# Fitting a nanobody to the helices of ribosomal protein bS20

The surface this nanobody covers is a stretch of helices on bS20, a protein of the small ribosomal subunit. Small greasy side chains lie among serines, a threonine and a glutamate, bordered by lysines and arginine. All structures and binding outcomes here come from computer prediction, with no laboratory measurement behind them.

Target sequence: MATHRSAEKRDRQNKKRRARNAAVKSQTKTEIKKVLAAVESKDGESSERALKAAVRVIKKAASKGVYHKNNASRKVSRLTRKVAALKKA

Starting nanobody: QVQLQESGGGLVQAGGSLRLSCAASERSFSIEAYGWFRQGPGKEREFAAAIDWSDGSTYYADSVKGRFTISRDNDKNTVYLQMNSLKPDDTAVYYCAAALVNWEEFLREPDFYIYWGQGTQVTVSS

Predicted starting complex, target first:
Amino acid sequence: MATHRSAEKRDRQNKKRRARNAAVKSQTKTEIKKVLAAVESKDGESSERALKAAVRVIKKAASKGVYHKNNASRKVSRLTRKVAALKKA
Amino acid sequence: QVQLQESGGGLVQAGGSLRLSCAASERSFSIEAYGWFRQGPGKEREFAAAIDWSDGSTYYADSVKGRFTISRDNDKNTVYLQMNSLKPDDTAVYYCAAALVNWEEFLREPDFYIYWGQGTQVTVSS
Repeated sequence: MATHRSAEKRDRQNKKRRARNAAVKSQTKTEIKKVLAAVESKDGESSERALKAAVRVIKKAASKGVYHKNNASRKVSRLTRKVAALKKA
Repeated sequence: QVQLQESGGGLVQAGGSLRLSCAASERSFSIEAYGWFRQGPGKEREFAAAIDWSDGSTYYADSVKGRFTISRDNDKNTVYLQMNSLKPDDTAVYYCAAALVNWEEFLREPDFYIYWGQGTQVTVSS
């Protein structure tokens, strides 16, 4: 049975972890939106820069356990293929 | 943007060797991986080999493993495909391709590559 101090410690650690994960997810969504906006604008150079930034953030999120490896892979694949399709014009 | 130019193709007898080269323009600093793909008569384009530009890791299709070697020359922005023990089944147009992202599981897929060369014909006679 956890003591009062043990329960408080676990609670503080859980709050920190949840806050970090939420921040990482928010940053990831922001970078993905930048890729999609650049692709929609058909701006090839901006799309390439945005893709590299988004992939960096997705890789980091996956290494922190915020996203499962398979989820991260799907995000990277989808974004990369969208940029590749734009460059084939 | 990046332009890729293959060279080194030609006619060779079975058992022979060829070295393909793929020169990238001087604006290739954003590229994180290169791949070689091939398309035989009446077939879909298929993966042959890839190299992760950052750490030099290499990947091969089972059909070419042990016979083909992908390598790089950073100073010349050039990737090579050394093809040994060639077989008639290796006859194809060989394409060089470049990816902005070095995500290992997707380096075997053509849709992951953003820049493509025009291809060079390799014909292996029996």

Residues are numbered sequentially along each chain, without an antibody numbering scheme. The nanobody's CDR3 loop makes most of the starting contacts, from position 100 to 115, while CDR1 touches the target's K52. Every mutation is in the nanobody, and each variant is compared with the working design, the best so far.

## L100→V/V101→F/N102→D

What happens when three neighbors in CDR3 change together? Computed binding goes down sharply, and no reliable pose emerges.

In the starting design, L100 rests against the target's E48 and L51, V101 against L51 and V55, and N102 hydrogen-bonds to K59. A phenylalanine may be too bulky for valine's spot, but the three effects cannot be separated.

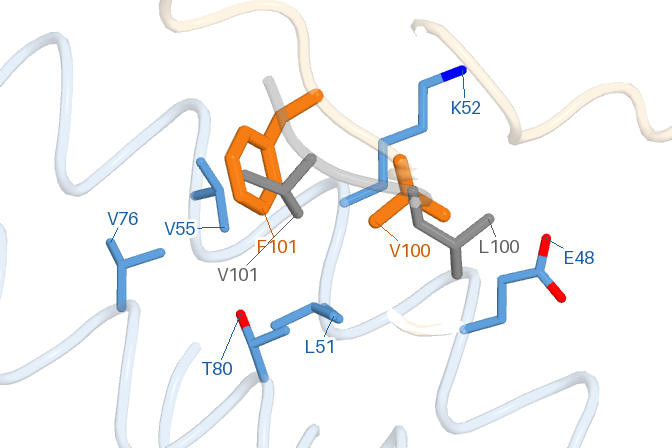
L100→V and V101→F near the target's E48, L51, K52 and V55, with old side chains in gray, new ones in orange and target residues in blue. In every panel, a dashed line is a polar contact in that particular model; the description keeps to bonds found in a majority of the models.

## S30→Y/F106→N/I114→Q

How does the design take a tyrosine in CDR1 and two amides in CDR3? It is predicted to bind far worse, with no dependable placement on the target.

The backbone of S30 had bonded to the target's K52, while F106 covered S73 and S77, and I114 lay against A84 and K87. Making both CDR3 residues polar plausibly costs packing, though the tyrosine could also contribute.

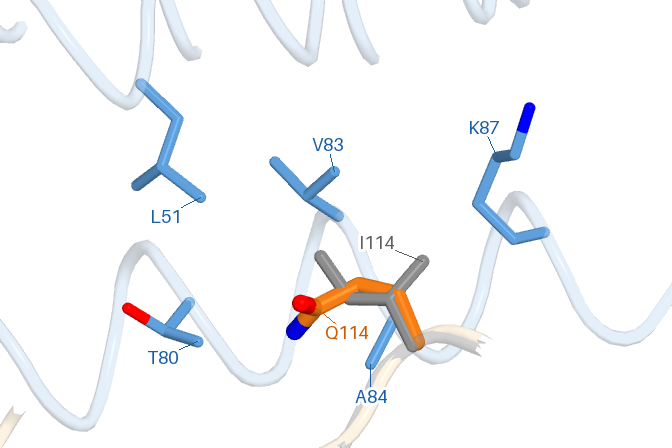
I114→Q near the target's V83, A84 and K87, with the variant laid onto the earlier pose.

## E32→F/D111→E/Y115→E

What comes of removing a CDR1 acid, lengthening one in CDR3 and adding another? Predicted affinity falls.

The pose shifts. F32 leans on the target's E48 and gives up the salt bridge E32 made with K52. E111 only grazes S77 and T80, where D111 touched R81 and paired with K88. E115 gains a salt bridge to K87 but loses tyrosine's hydrogen bond to E48. The new charge pair apparently cannot offset the losses.

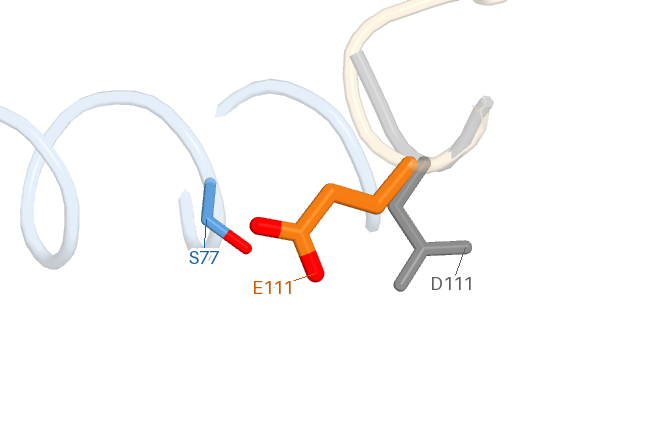
D111→E beside the target's S77, with the old binder laid onto the new pose.

## N102→S/D111→P/F112→T

What do serine, proline and threonine do at these CDR3 sites? Computed binding drops steeply, leaving no trustworthy pose.

The original residues reached the target's K59 (N102), R81 and K88 (D111), and V76 and T80 (F112). Proline restricts the backbone and threonine covers much less surface than phenylalanine, so either could unsettle the loop.

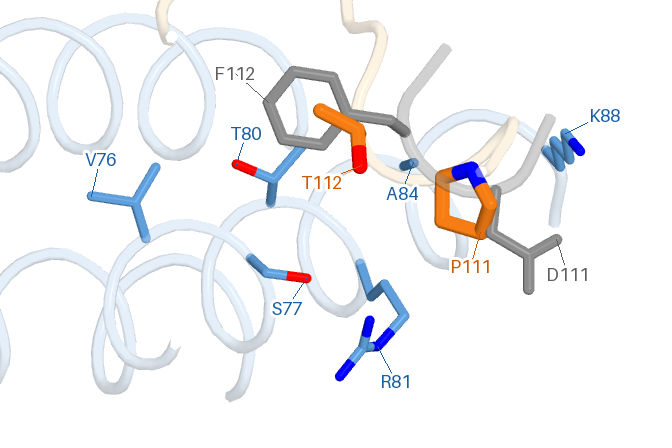
D111→P and F112→T near the target's V76, T80, R81 and K88.

## L100→V/N102→T/I114→L

How do three chemically conservative swaps fare? The variant is predicted to bind better and becomes the working design.

V100 trades contact with the target's L51 for packing on K52, keeping its backbone hydrogen bond there. T102 holds K59 through its backbone as well as its side chain. L114 adds E48 and V83 to isoleucine's contacts with A84 and K87, and the nanobody's Y115 gains a hydrogen bond to K87. A closer fit seems likely, but no single mutation can claim the gain.

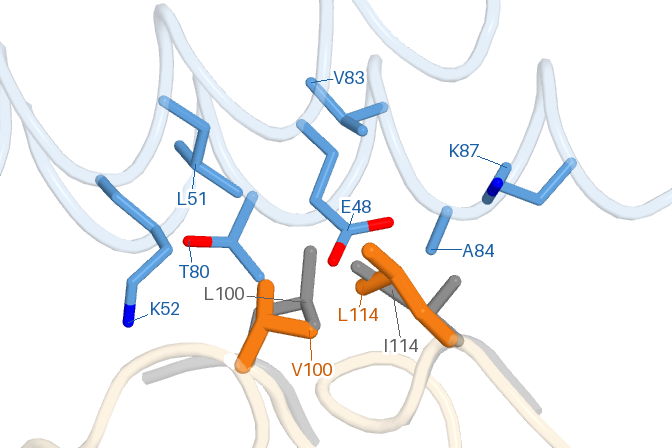
I114→L and L100→V among the target's E48, L51, K52, V83, A84 and K87.

## L114→M

Does methionine behave differently from leucine here? Predicted affinity is essentially unchanged, so L114 stays.

M114 still lies against the target's V83, A84 and K87, though it lets go of E48. This patch appears to accept either medium-sized hydrophobic side chain.

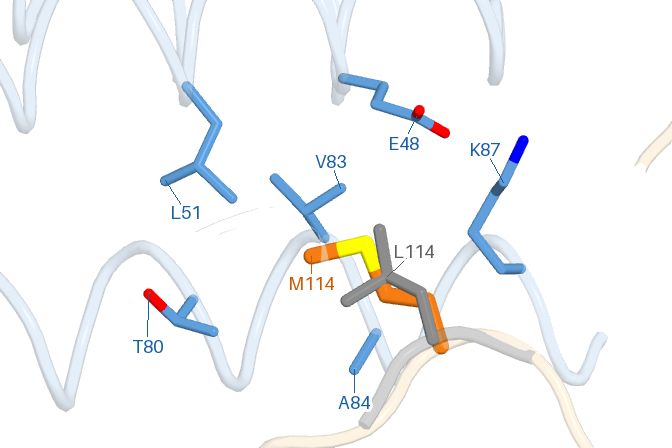
L114→M near the target's E48, V83, A84 and K87.

## F112→L/Y113→W/Y115→D

What follows when three aromatic residues late in CDR3 are replaced? Computed binding goes down a long way.

L112 keeps the target's T80 but exchanges V76 for R81. W113, like the tyrosine before it, hardly reaches A84. D115 pairs with K87 but puts a negative charge beside E48, to which Y115 had hydrogen-bonded. That repulsion is a plausible contributor, and the backbone bonds from the nanobody's S30 and V100 to K52 also disappear.

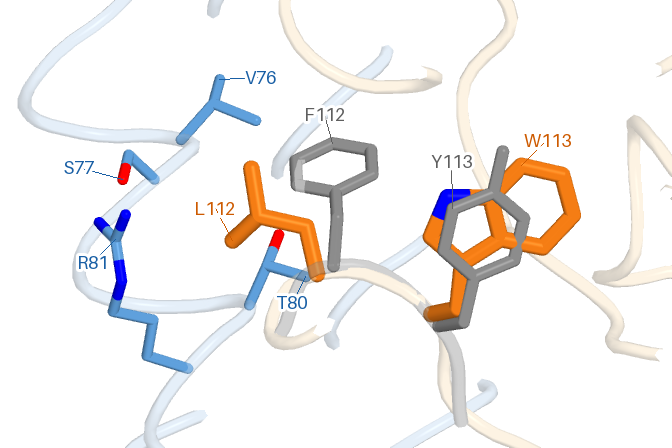
F112→L and Y113→W, with the target's V76, S77, T80 and R81.

## F106→H/F112→E/Y115→Q

And if the replacements for three aromatics are all polar? The design is predicted to bind much worse and finds no convincing pose.

F106 had covered the target's S73 and S77, F112 had covered V76 and T80, and Y115 had spanned E48 and K87. Glutamate seems a poor partner for valine and threonine, though this variant cannot single it out.

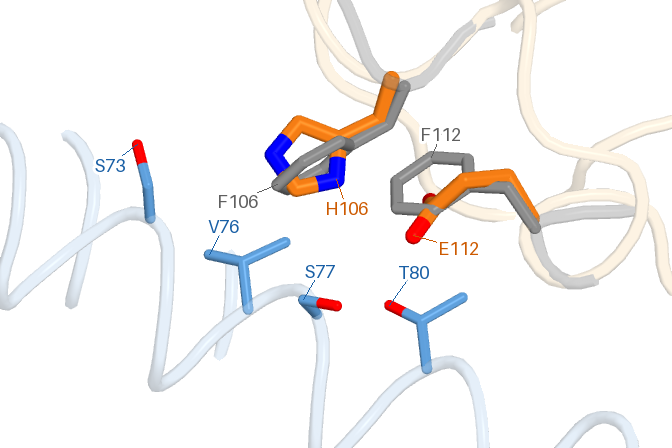
F106→H and F112→E near the target's S73, V76, S77 and T80, with the variant laid onto the earlier pose.

## D111→W

What is the effect of exchanging an acid for a large ring? Predicted affinity rises, and W111 joins the working design.

D111 made salt bridges with the target's R81 and K88. W111 gives them up and lies across S77, T80 and R81. Exposed salt bridges often contribute little because water competes for both charges, so burying surface under tryptophan is probably worth more here. The gain comes even though the nanobody's F112 loses V76 and T102 loses its side-chain bond to K59.

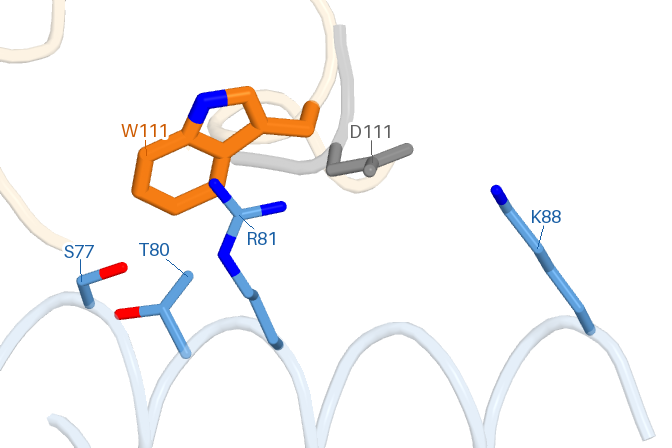
D111→W near the target's S77, T80, R81 and K88.

## L114→R

How does a positive charge sit at position 114? Computed binding plunges, and the model no longer places the nanobody with confidence.

In the current working design, L114 rests on just the target's A84, yet the position clearly matters. Arginine would bring charge to a small hydrophobic patch beside K87 and K88, where repulsion is a likely problem.

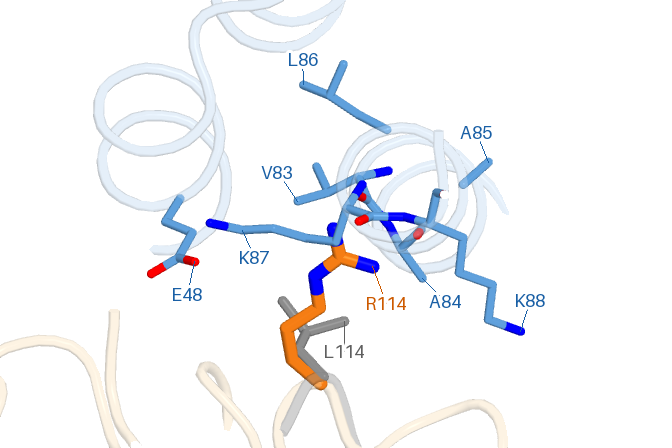
L114→R near the target's V83, A84, K87 and K88, with the variant laid onto the earlier pose.

## V100→N/V101→G/E105→W

What happens when both valines are replaced and a glutamate becomes tryptophan? Predicted affinity falls dramatically, with no credible pose.

V100 had touched the target's E48 and bonded to K52, V101 had nestled against L51, K52 and V55, and E105 had hydrogen-bonded to S73. Glycine removes a hydrophobic side chain and loosens the backbone, making it a reasonable but unproven suspect.

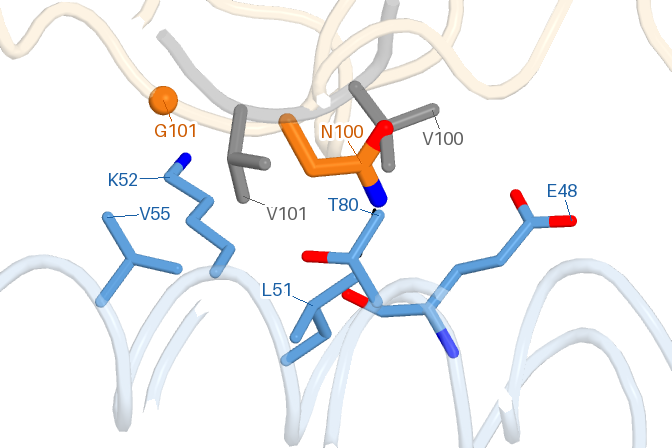
V100→N and V101→G near the target's E48, L51, K52 and V55.

## T102→A/L114→W/Y115→R

How does alanine at 102 combine with tryptophan and arginine at the loop's end? This variant is predicted to bind far worse.

A102 keeps the backbone bond to the target's K59, and W114 spreads over L51, T80, V83, A84 and K87. R115, however, makes no lasting contact, where tyrosine linked E48 and K87. Losing that link may be the cost, or tryptophan may crowd the site. Touching more residues does not guarantee a better prediction.

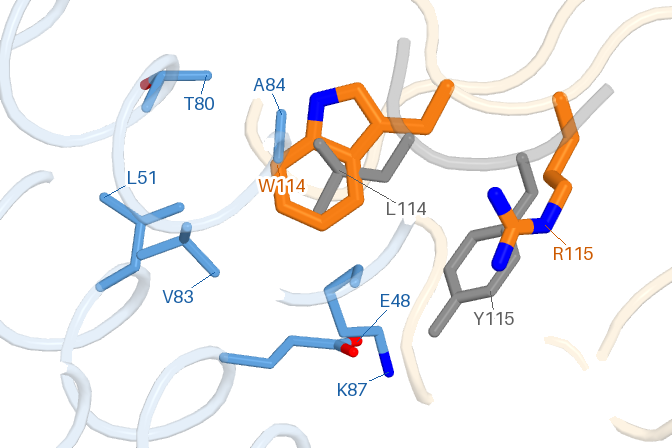
L114→W and Y115→R near the target's E48, L51, T80, V83, A84 and K87.

## W103→A

What does trimming this tryptophan to a methyl group do? Computed binding goes down.

W103 fits among the target's I58, K59, A72, S73 and V76 and hydrogen-bonds to S73. A103 reaches only K59, and the nanobody's V100 and T102 lose their backbone bonds to the target. New salt bridges form elsewhere but do not compensate, suggesting that the ring both buries surface and steadies the loop.

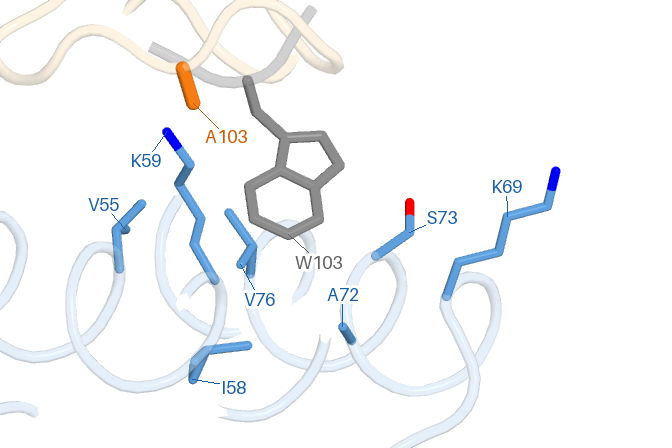
W103→A among the target's I58, K59, A72, S73 and V76.

## E105→K

Does reversing the charge at 105 matter? Predicted affinity holds about level, and E105 is retained.

The glutamate's hydrogen bond to the target's S73 gives way to a glancing touch from lysine. That bond, and the sign of this charge, seem to count for little.

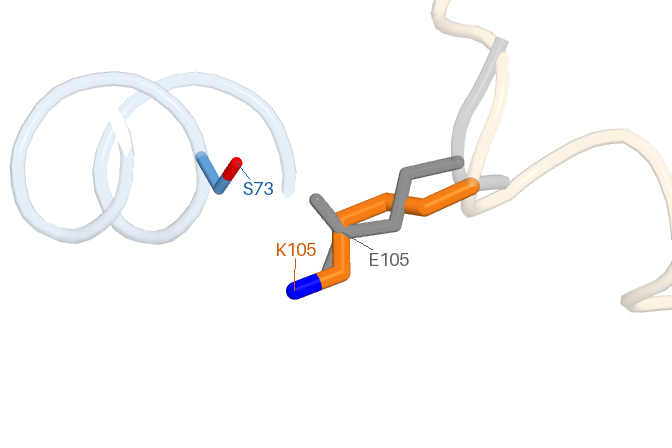
E105→K beside the target's S73.

## F106→H

What does histidine at 106 do on its own? Computed binding stays about the same, so the working design keeps F106.

H106 preserves the packing on the target's S73, V76 and S77 and adds hydrogen bonds to S73. Either flat ring seems to suit this partly polar patch. The steep drop with F106→H/F112→E/Y115→Q therefore probably owed more to the other two mutations.

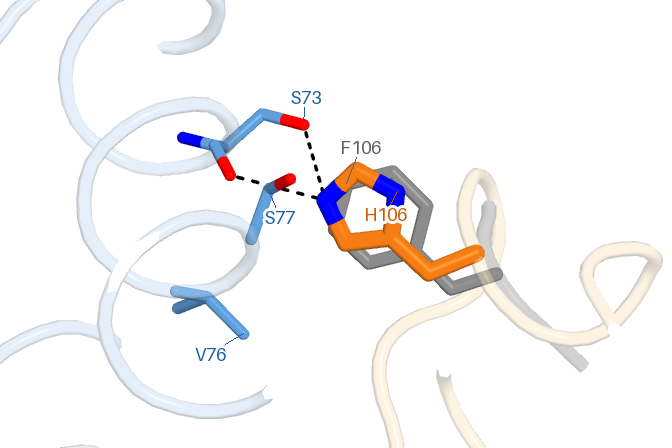
F106→H near the target's S73, V76 and S77.

## V100→F

How does an aromatic ring fare at position 100? The variant is predicted to bind worse, and V100 remains.

F100 still touches the target's E48, but the backbone hydrogen bond to K52 is gone, and the nanobody's Y115 no longer packs against E48. Leucine and valine could both support that bond, so the ring may be pushing the loop out of position.

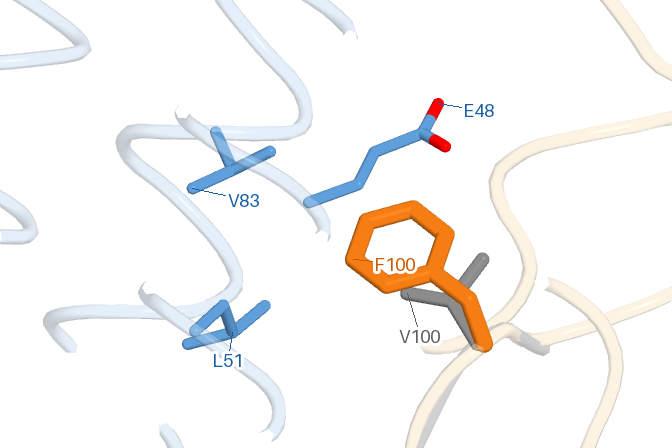
V100→F near the target's E48, L51 and V83.

## The resulting design

The best design carries L100→V/N102→T/D111→W/I114→L. It is predicted to bind far better than the starting nanobody, with a confidently modelled interface.

Final sequence: QVQLQESGGGLVQAGGSLRLSCAASERSFSIEAYGWFRQGPGKEREFAAAIDWSDGSTYYADSVKGRFTISRDNDKNTVYLQMNSLKPDDTAVYYCAAAVVTWEEFLREPWFYLYWGQGTQVTVSS

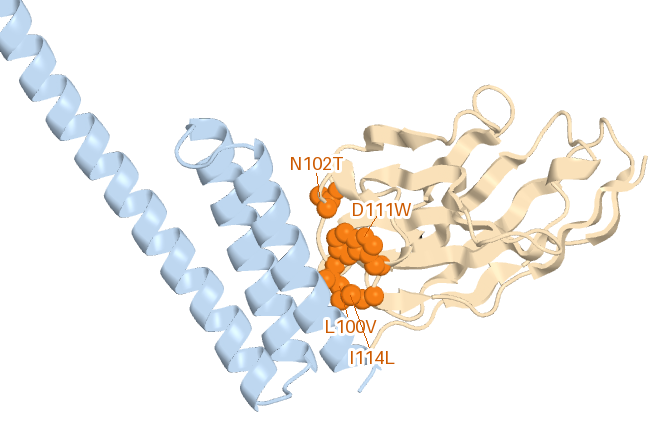
The whole final complex, with the target in pale blue, the nanobody in pale orange and side chains that differ from the start as orange spheres.

## What this target wants from a binder

The predictions favor broad rings laid against the helices: tryptophan at nanobody position 103, among the target's I58, K59, A72, S73 and V76, and another at 111, over S77, T80 and R81. Despite the target's many positive charges, tryptophan at 111 outperforms aspartate. Position 106 takes phenylalanine or histidine, and 105 accepts glutamate or lysine.

Modest hydrophobic side chains are preferred at 100, beside the target's E48, and at 114, where leucine or methionine meets A84. The favored pose also has backbone hydrogen bonds from 100 to K52 and from 102 to K59.

The nanobody's V101, F112 and Y115 look worth keeping. Every variant that replaced one had lower computed binding, although none was changed alone. The predictions argue most directly against arginine at 114, phenylalanine at 100 and shrinking W103 to alanine, and more tentatively against an acid at 115, next to the target's E48.